Researcher: The target is an archaeal MoaD/ThiS family protein: MEIRFSGRDHEETVEFEGNITVREALLKAKIQPSTVIVSLDENIIPHSAIIKSNLELKVTTVSSGG

The starting binder is a nanobody: DVQLVESGGGLVQPGGSLRLSCAASGFTSSLRAMGWFRQAPGKEREFIGGIILRASIEYYAVSVKGRFTISRDNSKNTLYLQMNSLRPEDTAVYYCAATSDRTDVVNDNYPYWGQGTLVTVSS

Here is the predicted structure of the unmutated complex.
Amino acid sequence: MEIRFSGRDHEETVEFEGNITVREALLKAKIQPSTVIVSLDENIIPHSAIIKSNLELKVTTVSSGG
Amino acid sequence: DVQLVESGGGLVQPGGSLRLSCAASGFTSSLRAMGWFRQAPGKEREFIGGIILRASIEYYAVSVKGRFTISRDNSKNTLYLQMNSLRPEDTAVYYCAATSDRTDVVNDNYPYWGQGTLVTVSS
């Protein structure tokens, strides 16, 4: 199974078996979780969300530490 | 309209288990996410966990991670909350919520809510 992360600053695909959290998948894709928000169909999902299937997620870089 | 009806609340001993149900009816085909919230006496309403219905993406609050599990049946009209290893601090009214809108799914500004079901964990 695979997750495709796409956005202005990112285009990455990671493979996994079973379940994976969004945070774990971002780390596999070498994306720092603290630098991005992740959404599916414009619904922002937390990094703790559990992915169980092939999926495409939008990644948006946050520009400030605020 | 979407209507939500929770059931399955009751009295349980610490360490016990309970399964809550949330039956959804009405215009359920437009729903994007469903979630569970709870409110203990004298406290603010707290997000417990939720699911994005497309792709069945589950997420949980830290306070219940590993103890509570969200699931749904094949009809996708009933959401369940399996609560294991219950503690007295889990005592609260549990609410099911749903949205058809684009939102941050952990916020409690959902348009559709059930009436709540009381869970008491006695020590």
């Amino acid at each position: 199974m695979e997750i495709r992360f796409s956005g202005r600053d990112h285009e990455e695909t990671v493979e996994f078996e079973g379940n994976i959290t969004v945070r774990e998948a971002l780390l596999k894709a070498k994306i720092q979780p603290s630098t991005v928000i992740v959404s599916l169909d414009e619904n922002i999902i937390p990094h703790s969300a559990i992915i169980k299937s092939n999926l495409e997620l939008k990644v948006t870089t946050v520009s400030s530490g605020g | 309209d979407v209507q939500l009806v929770e059931s399955g609340g009751g009295l349980v001993q610490p360490g016990g288990s309970l399964r809550l149900s949330c039956a959804a009816s009405g215009f359920t085909s437009s729903l994007r996410a469903m979630g569970w919230f709870r409110q203990a006496p004298g406290k603010e309403r707290e997000f417990i966990g939720g699911i994005i219905l497309r792709a069945s993406i589950e997420y949980y609050a830290v306070s219940v991670k590993g103890r509570f599990t969200i699931s749904r049946d094949n009809s996708k009209n009933t959401l369940y909350l399996q609560m294991n290893s219950l503690r007295p601090e889990d005592t609260a009214v549990y609410y099911c919520a749903a949205t058809s809108d684009r939102t941050d799914v952990v916020n409690d500004n959902y348009p559709y809510w059930g009436q709540g079901t009381l869970v008491t964990v006695s020590s």

How does it sit?

Modeller: The prediction gives it no reliable placement. All structures and binding effects here are computed estimates that would need checking by experiment.

Researcher: Each trial mutates the template, the best design so far. Is I57V, in the binder's CDR2, deleterious?

Modeller: No, it is predicted to be highly advantageous and is carried forward. The binder settles into place, with Val57 against target Ile51. The smaller side chain probably fits better.

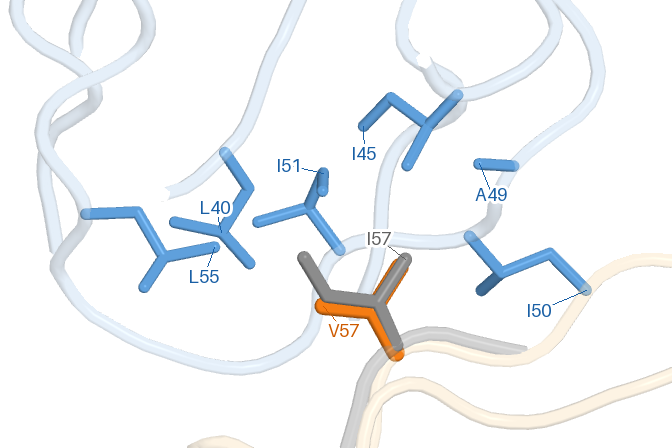
I57V near target Leu40, Ile45 and Ile51, with the old side chain gray, the new one orange and target residues blue. Here and below, any dashes link polar atoms that lie close in one sampled model; the text counts only contacts that most of the models share.

Researcher: In CDR3, Val105 shares a backbone hydrogen bond with target Ile44 and rests against Ile45. What happens with V105L?

Modeller: Predicted affinity falls sharply, and the placement becomes uncertain. Leucine may be too long for this spot.

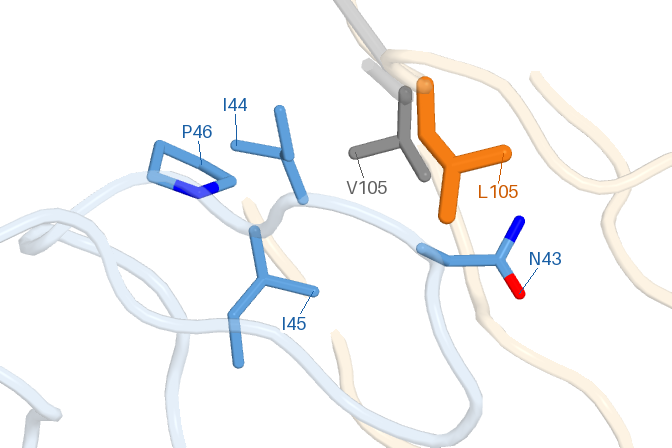
V105L beside target Ile44, Ile45 and Pro46.

Researcher: In the same loop, Asp101's backbone bonds to target Asn43, and Asp104 touches target Ile44. What's the verdict on D101E with D104A?

Modeller: Unfavorable: much weaker predicted binding, with no dependable pose. Either mutation could be responsible.

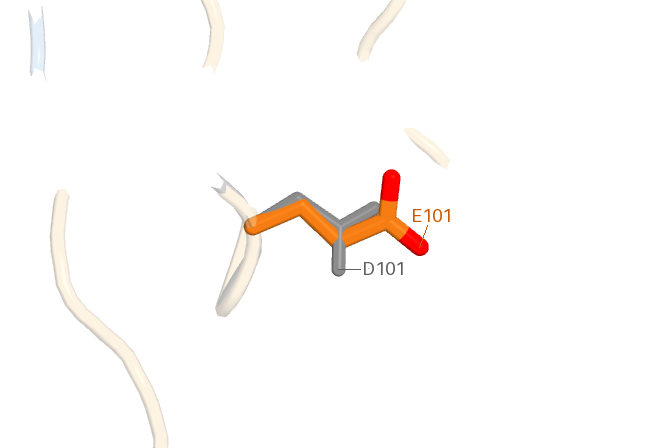
D101E, with no target residue close enough to draw.

Researcher: Arg32, in CDR1, hydrogen-bonds to the target's Asn43 and Asp41 backbone. Does R32N improve on the template?

Modeller: No, predicted binding declines. Asn32 keeps only the bond to target Asn43, probably being too short to bridge both. Among other shifts, binder Arg102 takes over the Asp41 bond but loses its salt bridge to target Glu42.

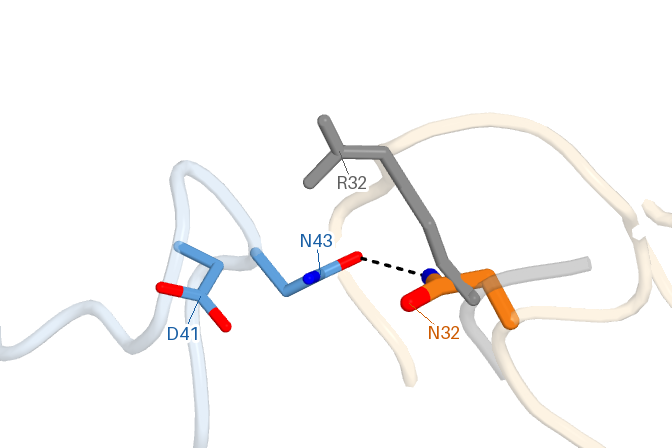
R32N near target Asp41 and Asn43.

Researcher: Binder Val57 leans on target Ile51. Is V57L worse than the template?

Modeller: Yes, it is modelled as far worse, with no settled placement. Leucine and isoleucine are both one carbon larger than valine, which suggests limited room.

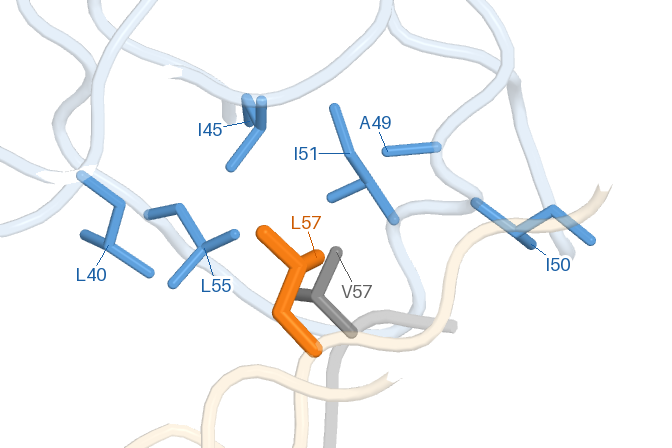
V57L near target Leu40, Ile45 and Ile51.

Researcher: Binder Asp101 reaches target Asn43 through its backbone. What's the effect of D101R?

Modeller: Neutral, by prediction, so the template keeps aspartate. Arg101 makes the same bond, probably because it needs no particular side chain. Binder Arg32 trades its bond to target Asn43 for a salt bridge with Asp41.

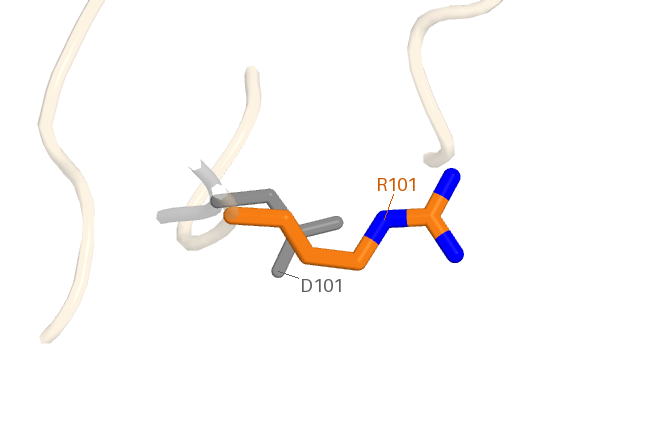
D101R, with no target residue within drawing range.

Researcher: Binder Asp104 touches target Ile44, while Val105 holds target Ile44 and Ile45. Is D104Y with V105T deleterious?

Modeller: Yes, deleterious in the prediction. Tyr104 lies against target Asn43, Thr105 has no lasting contact, and binder Arg32 loses its hydrogen bonds. Added bulk or polarity may displace the loop.

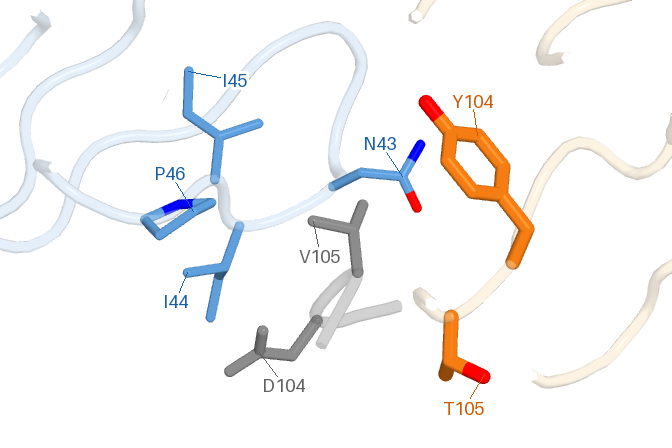
D104Y and V105T beside target Asn43, Ile44 and Ile45.

Researcher: What happens to affinity when R32Y replaces the binder arginine that bridges target Asp41 and Asn43?

Modeller: It is expected to fall steeply, and no clear pose emerges. A rigid ring probably cannot reproduce arginine's flexible reach and hydrogen bonding.

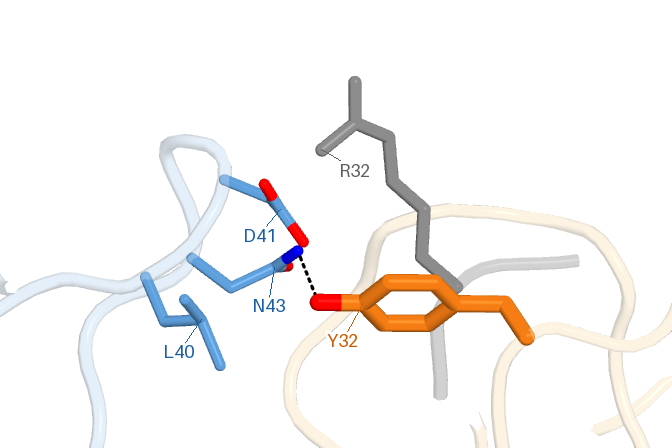
R32Y near target Leu40, Asp41 and Asn43.

Researcher: What's the verdict on V105S, at the binder valine lying along target Ile44 and Ile45?

Modeller: Unfavorable: far weaker computed binding, without a reliable placement. Serine is small and polar, and the larger leucine also fares badly, so this spot seems to need a compact hydrophobic group.

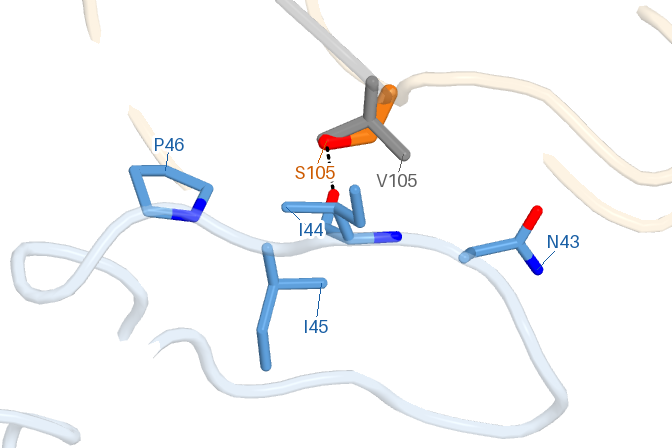
V105S beside target Ile44, Ile45 and Pro46.

Researcher: Neither Ser56 in CDR2 nor Pro111 in CDR3 has a steady target contact. Does S56L with P111D improve binding?

Modeller: Yes, predicted binding improves greatly, and both join the template. Leu56 pairs backbones with target Lys52 and rests against Lys52 and Ser53, while Asp111 finds no lasting partner. Binder Glu58 gains packing against target Ile50, though binder Ala55 and Val57 lose theirs against target Leu55 and Ile51. The contacts point toward Leu56, but neither mutation is tested alone.

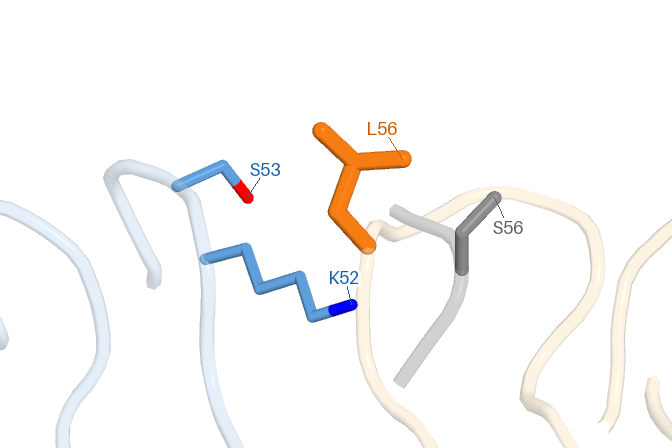
S56L beside target Lys52 and Ser53.

Researcher: Arg102, in CDR3, lies against target Glu42 and forms a salt bridge with it. Is R102N worse than the new template?

Modeller: Yes, it is predicted to be worse. Asn102 still touches Glu42 but cannot pair charges with it, the likely cost. Binder Arg32 also loses its bond to target Asn43.

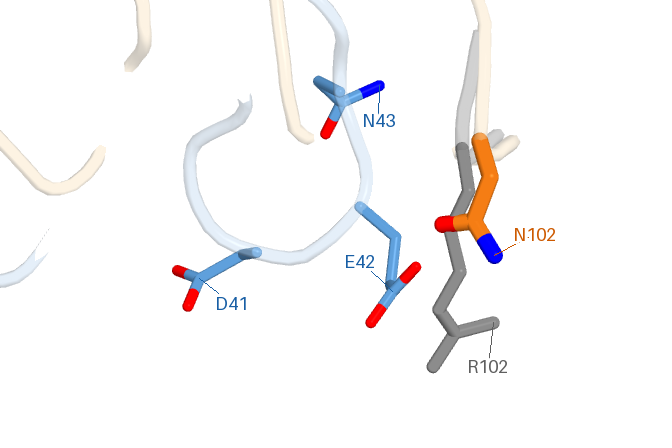
R102N near target Asp41, Glu42 and Asn43.

Researcher: In the template, Arg32 still bonds to target Asp41 and Asn43. What's the effect of R32L?

Modeller: Strongly negative, by prediction. Leu32 only grazes Asn43, and its side chain cannot hydrogen-bond, which probably explains the drop.

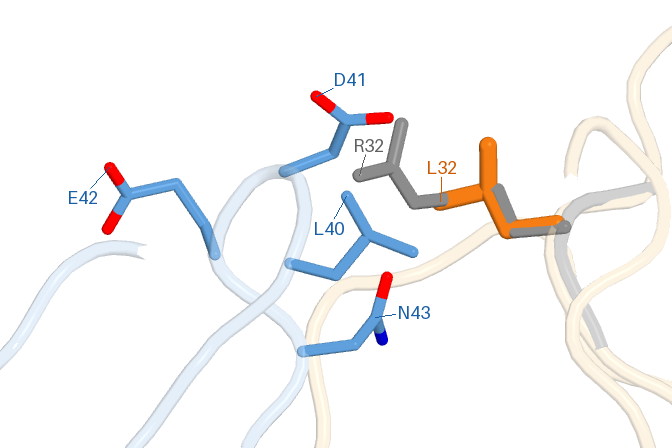
R32L near target Asp41, Glu42 and Asn43.

Researcher: Binder Asp104 sits against target Ile44. Is D104I deleterious on its own?

Modeller: Yes, the predicted loss is large. Ile104 still touches Ile44, so that contact doesn't explain it. Binder Arg32 and Thr103 lose their bonds to target Asn43, hinting that aspartate supports the loop's shape.

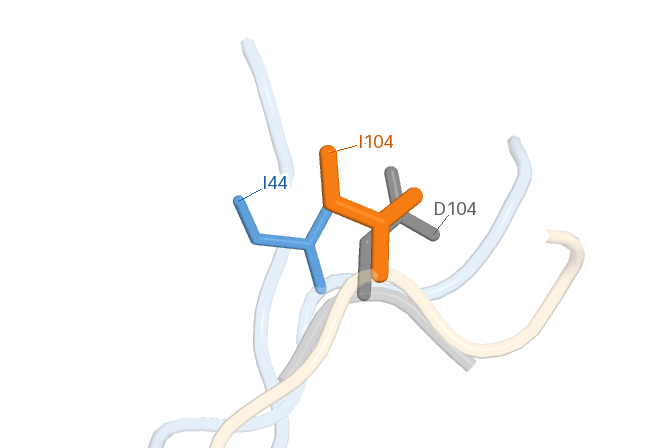
D104I beside target Ile44.

Researcher: Binder Leu56 holds target Lys52 and Ser53, and Asp104 meets target Ile44. What happens with L56Y plus D104W?

Modeller: Computed affinity drops sharply, leaving no trustworthy pose. The rings may crowd the interface, though losing Asp104 could be enough.

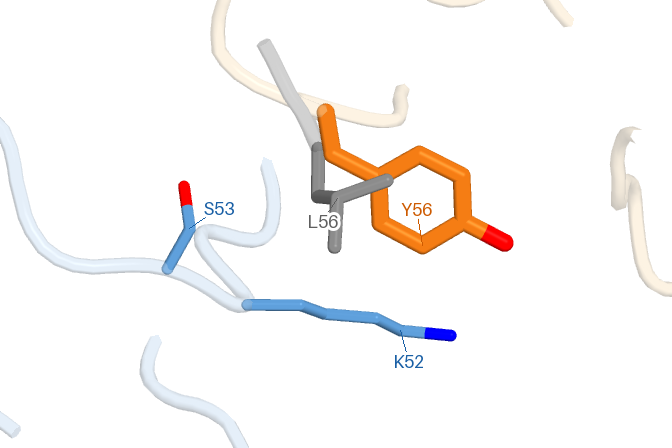
L56Y beside target Lys52 and Ser53.

Researcher: Glu58, in CDR2, packs and pairs backbones with target Ile50. It also forms a salt bridge with target Lys52, which binder Leu56 holds. What's the verdict on L56Q with E58I?

Modeller: Unfavorable: much weaker modelled binding and an unresolved placement. The pair removes a hydrophobic side chain and a negative charge near Lys52, and either could matter.

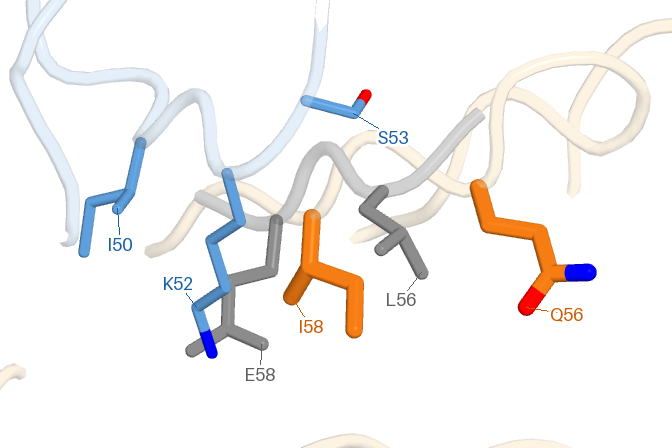
L56Q and E58I near target Ile50, Lys52 and Ser53.

Researcher: Binder Arg102 pairs charges with target Glu42. Does R102Q improve on the template?

Modeller: No, predicted binding declines. Gln102 touches Glu42 without a salt bridge, and binder Arg32 again lets go of target Asn43. Both neutral amides fall short, suggesting that the charge matters.

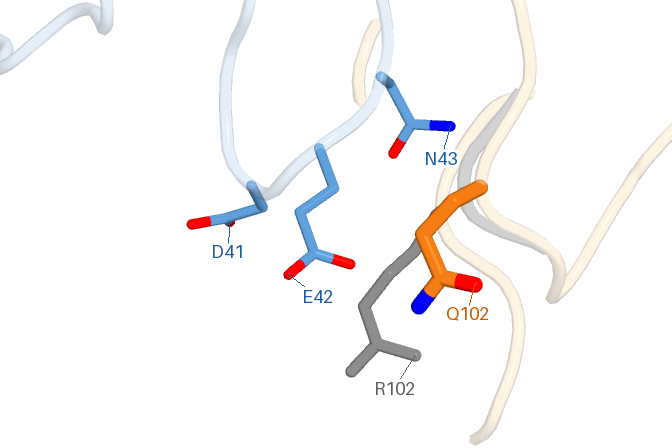
R102Q near target Asp41, Glu42 and Asn43.

Researcher: Ile52, in CDR2, nestles against target Leu40 and Ile45. Is I52M worse than the template?

Modeller: No, it is predicted to be better and is carried forward. Met52 keeps those contacts and adds target Asn43. Its longer, flexible chain probably follows the surface more closely.

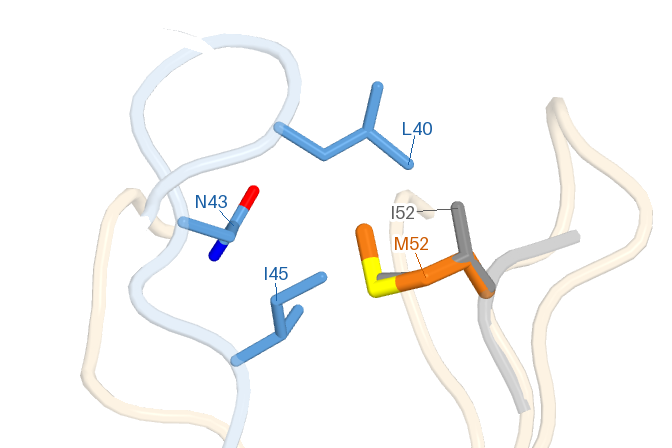
I52M beside target Leu40, Asn43 and Ile45.

Researcher: On this template, what's the effect of R32N, again replacing the arginine bonded to target Asp41 and Asn43?

Modeller: Negative in the prediction. Asn32 only brushes Asn43, and binder Arg102 loses its salt bridge with target Glu42. Insufficient reach is again the likely reason.

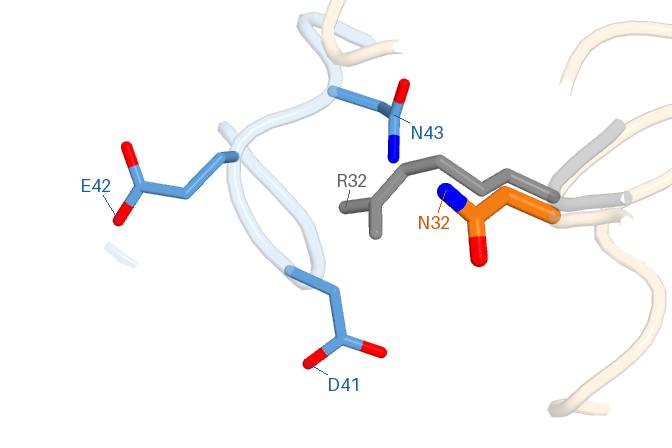
R32N near target Asp41, Glu42 and Asn43.

Researcher: Which design is best overall?

Modeller: The one carrying I52M, S56L, I57V and P111D. It has a confidently modelled interface and is predicted to bind far better than the start. Its sequence is: DVQLVESGGGLVQPGGSLRLSCAASGFTSSLRAMGWFRQAPGKEREFIGGIMLRALVEYYAVSVKGRFTISRDNSKNTLYLQMNSLRPEDTAVYYCAATSDRTDVVNDNYDYWGQGTLVTVSS

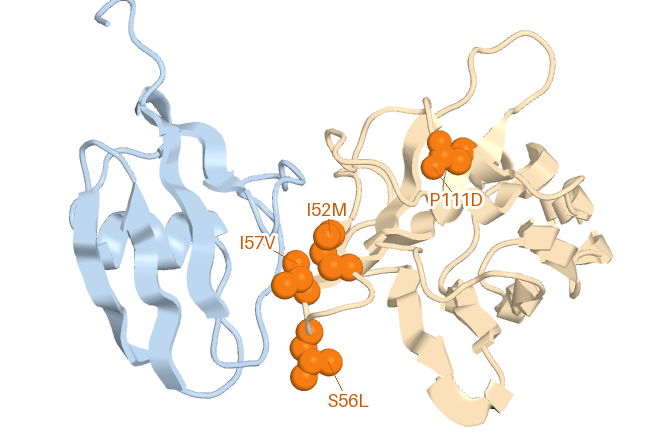
The final complex, with the target pale blue, the binder pale orange and side chains that differ from the start as orange spheres.

Researcher: What does this target want from a binder?

Modeller: The predictions favor backbone hydrogen bonds along the target's loop residues from Leu40 to Ser53, supported by well-fitted hydrophobic groups and complementary charges.

In CDR2, they favor flexible methionine at 52 and small valine at 57, with Leu56 and acidic Glu58 beside target Lys52, although those last two are changed only in double mutations. Binder Tyr59, Tyr60 and Val106 add packing but are untested. In CDR1, they favor arginine at 32, a long hydrogen-bond donor for target Asp41 and Asn43. In CDR3, they favor a positive charge at 102 facing target Glu42, aspartate at 104, and compact valine at 105 against target Ile45. Binder positions 101 and 103 bond through their backbones, and 101 tolerates arginine.

On the binder, the predictions argue against larger side chains at 57, longer or polar ones at 105, neutral amides at 102, and replacing Arg32 or Asp104, even though that aspartate faces a hydrophobic residue.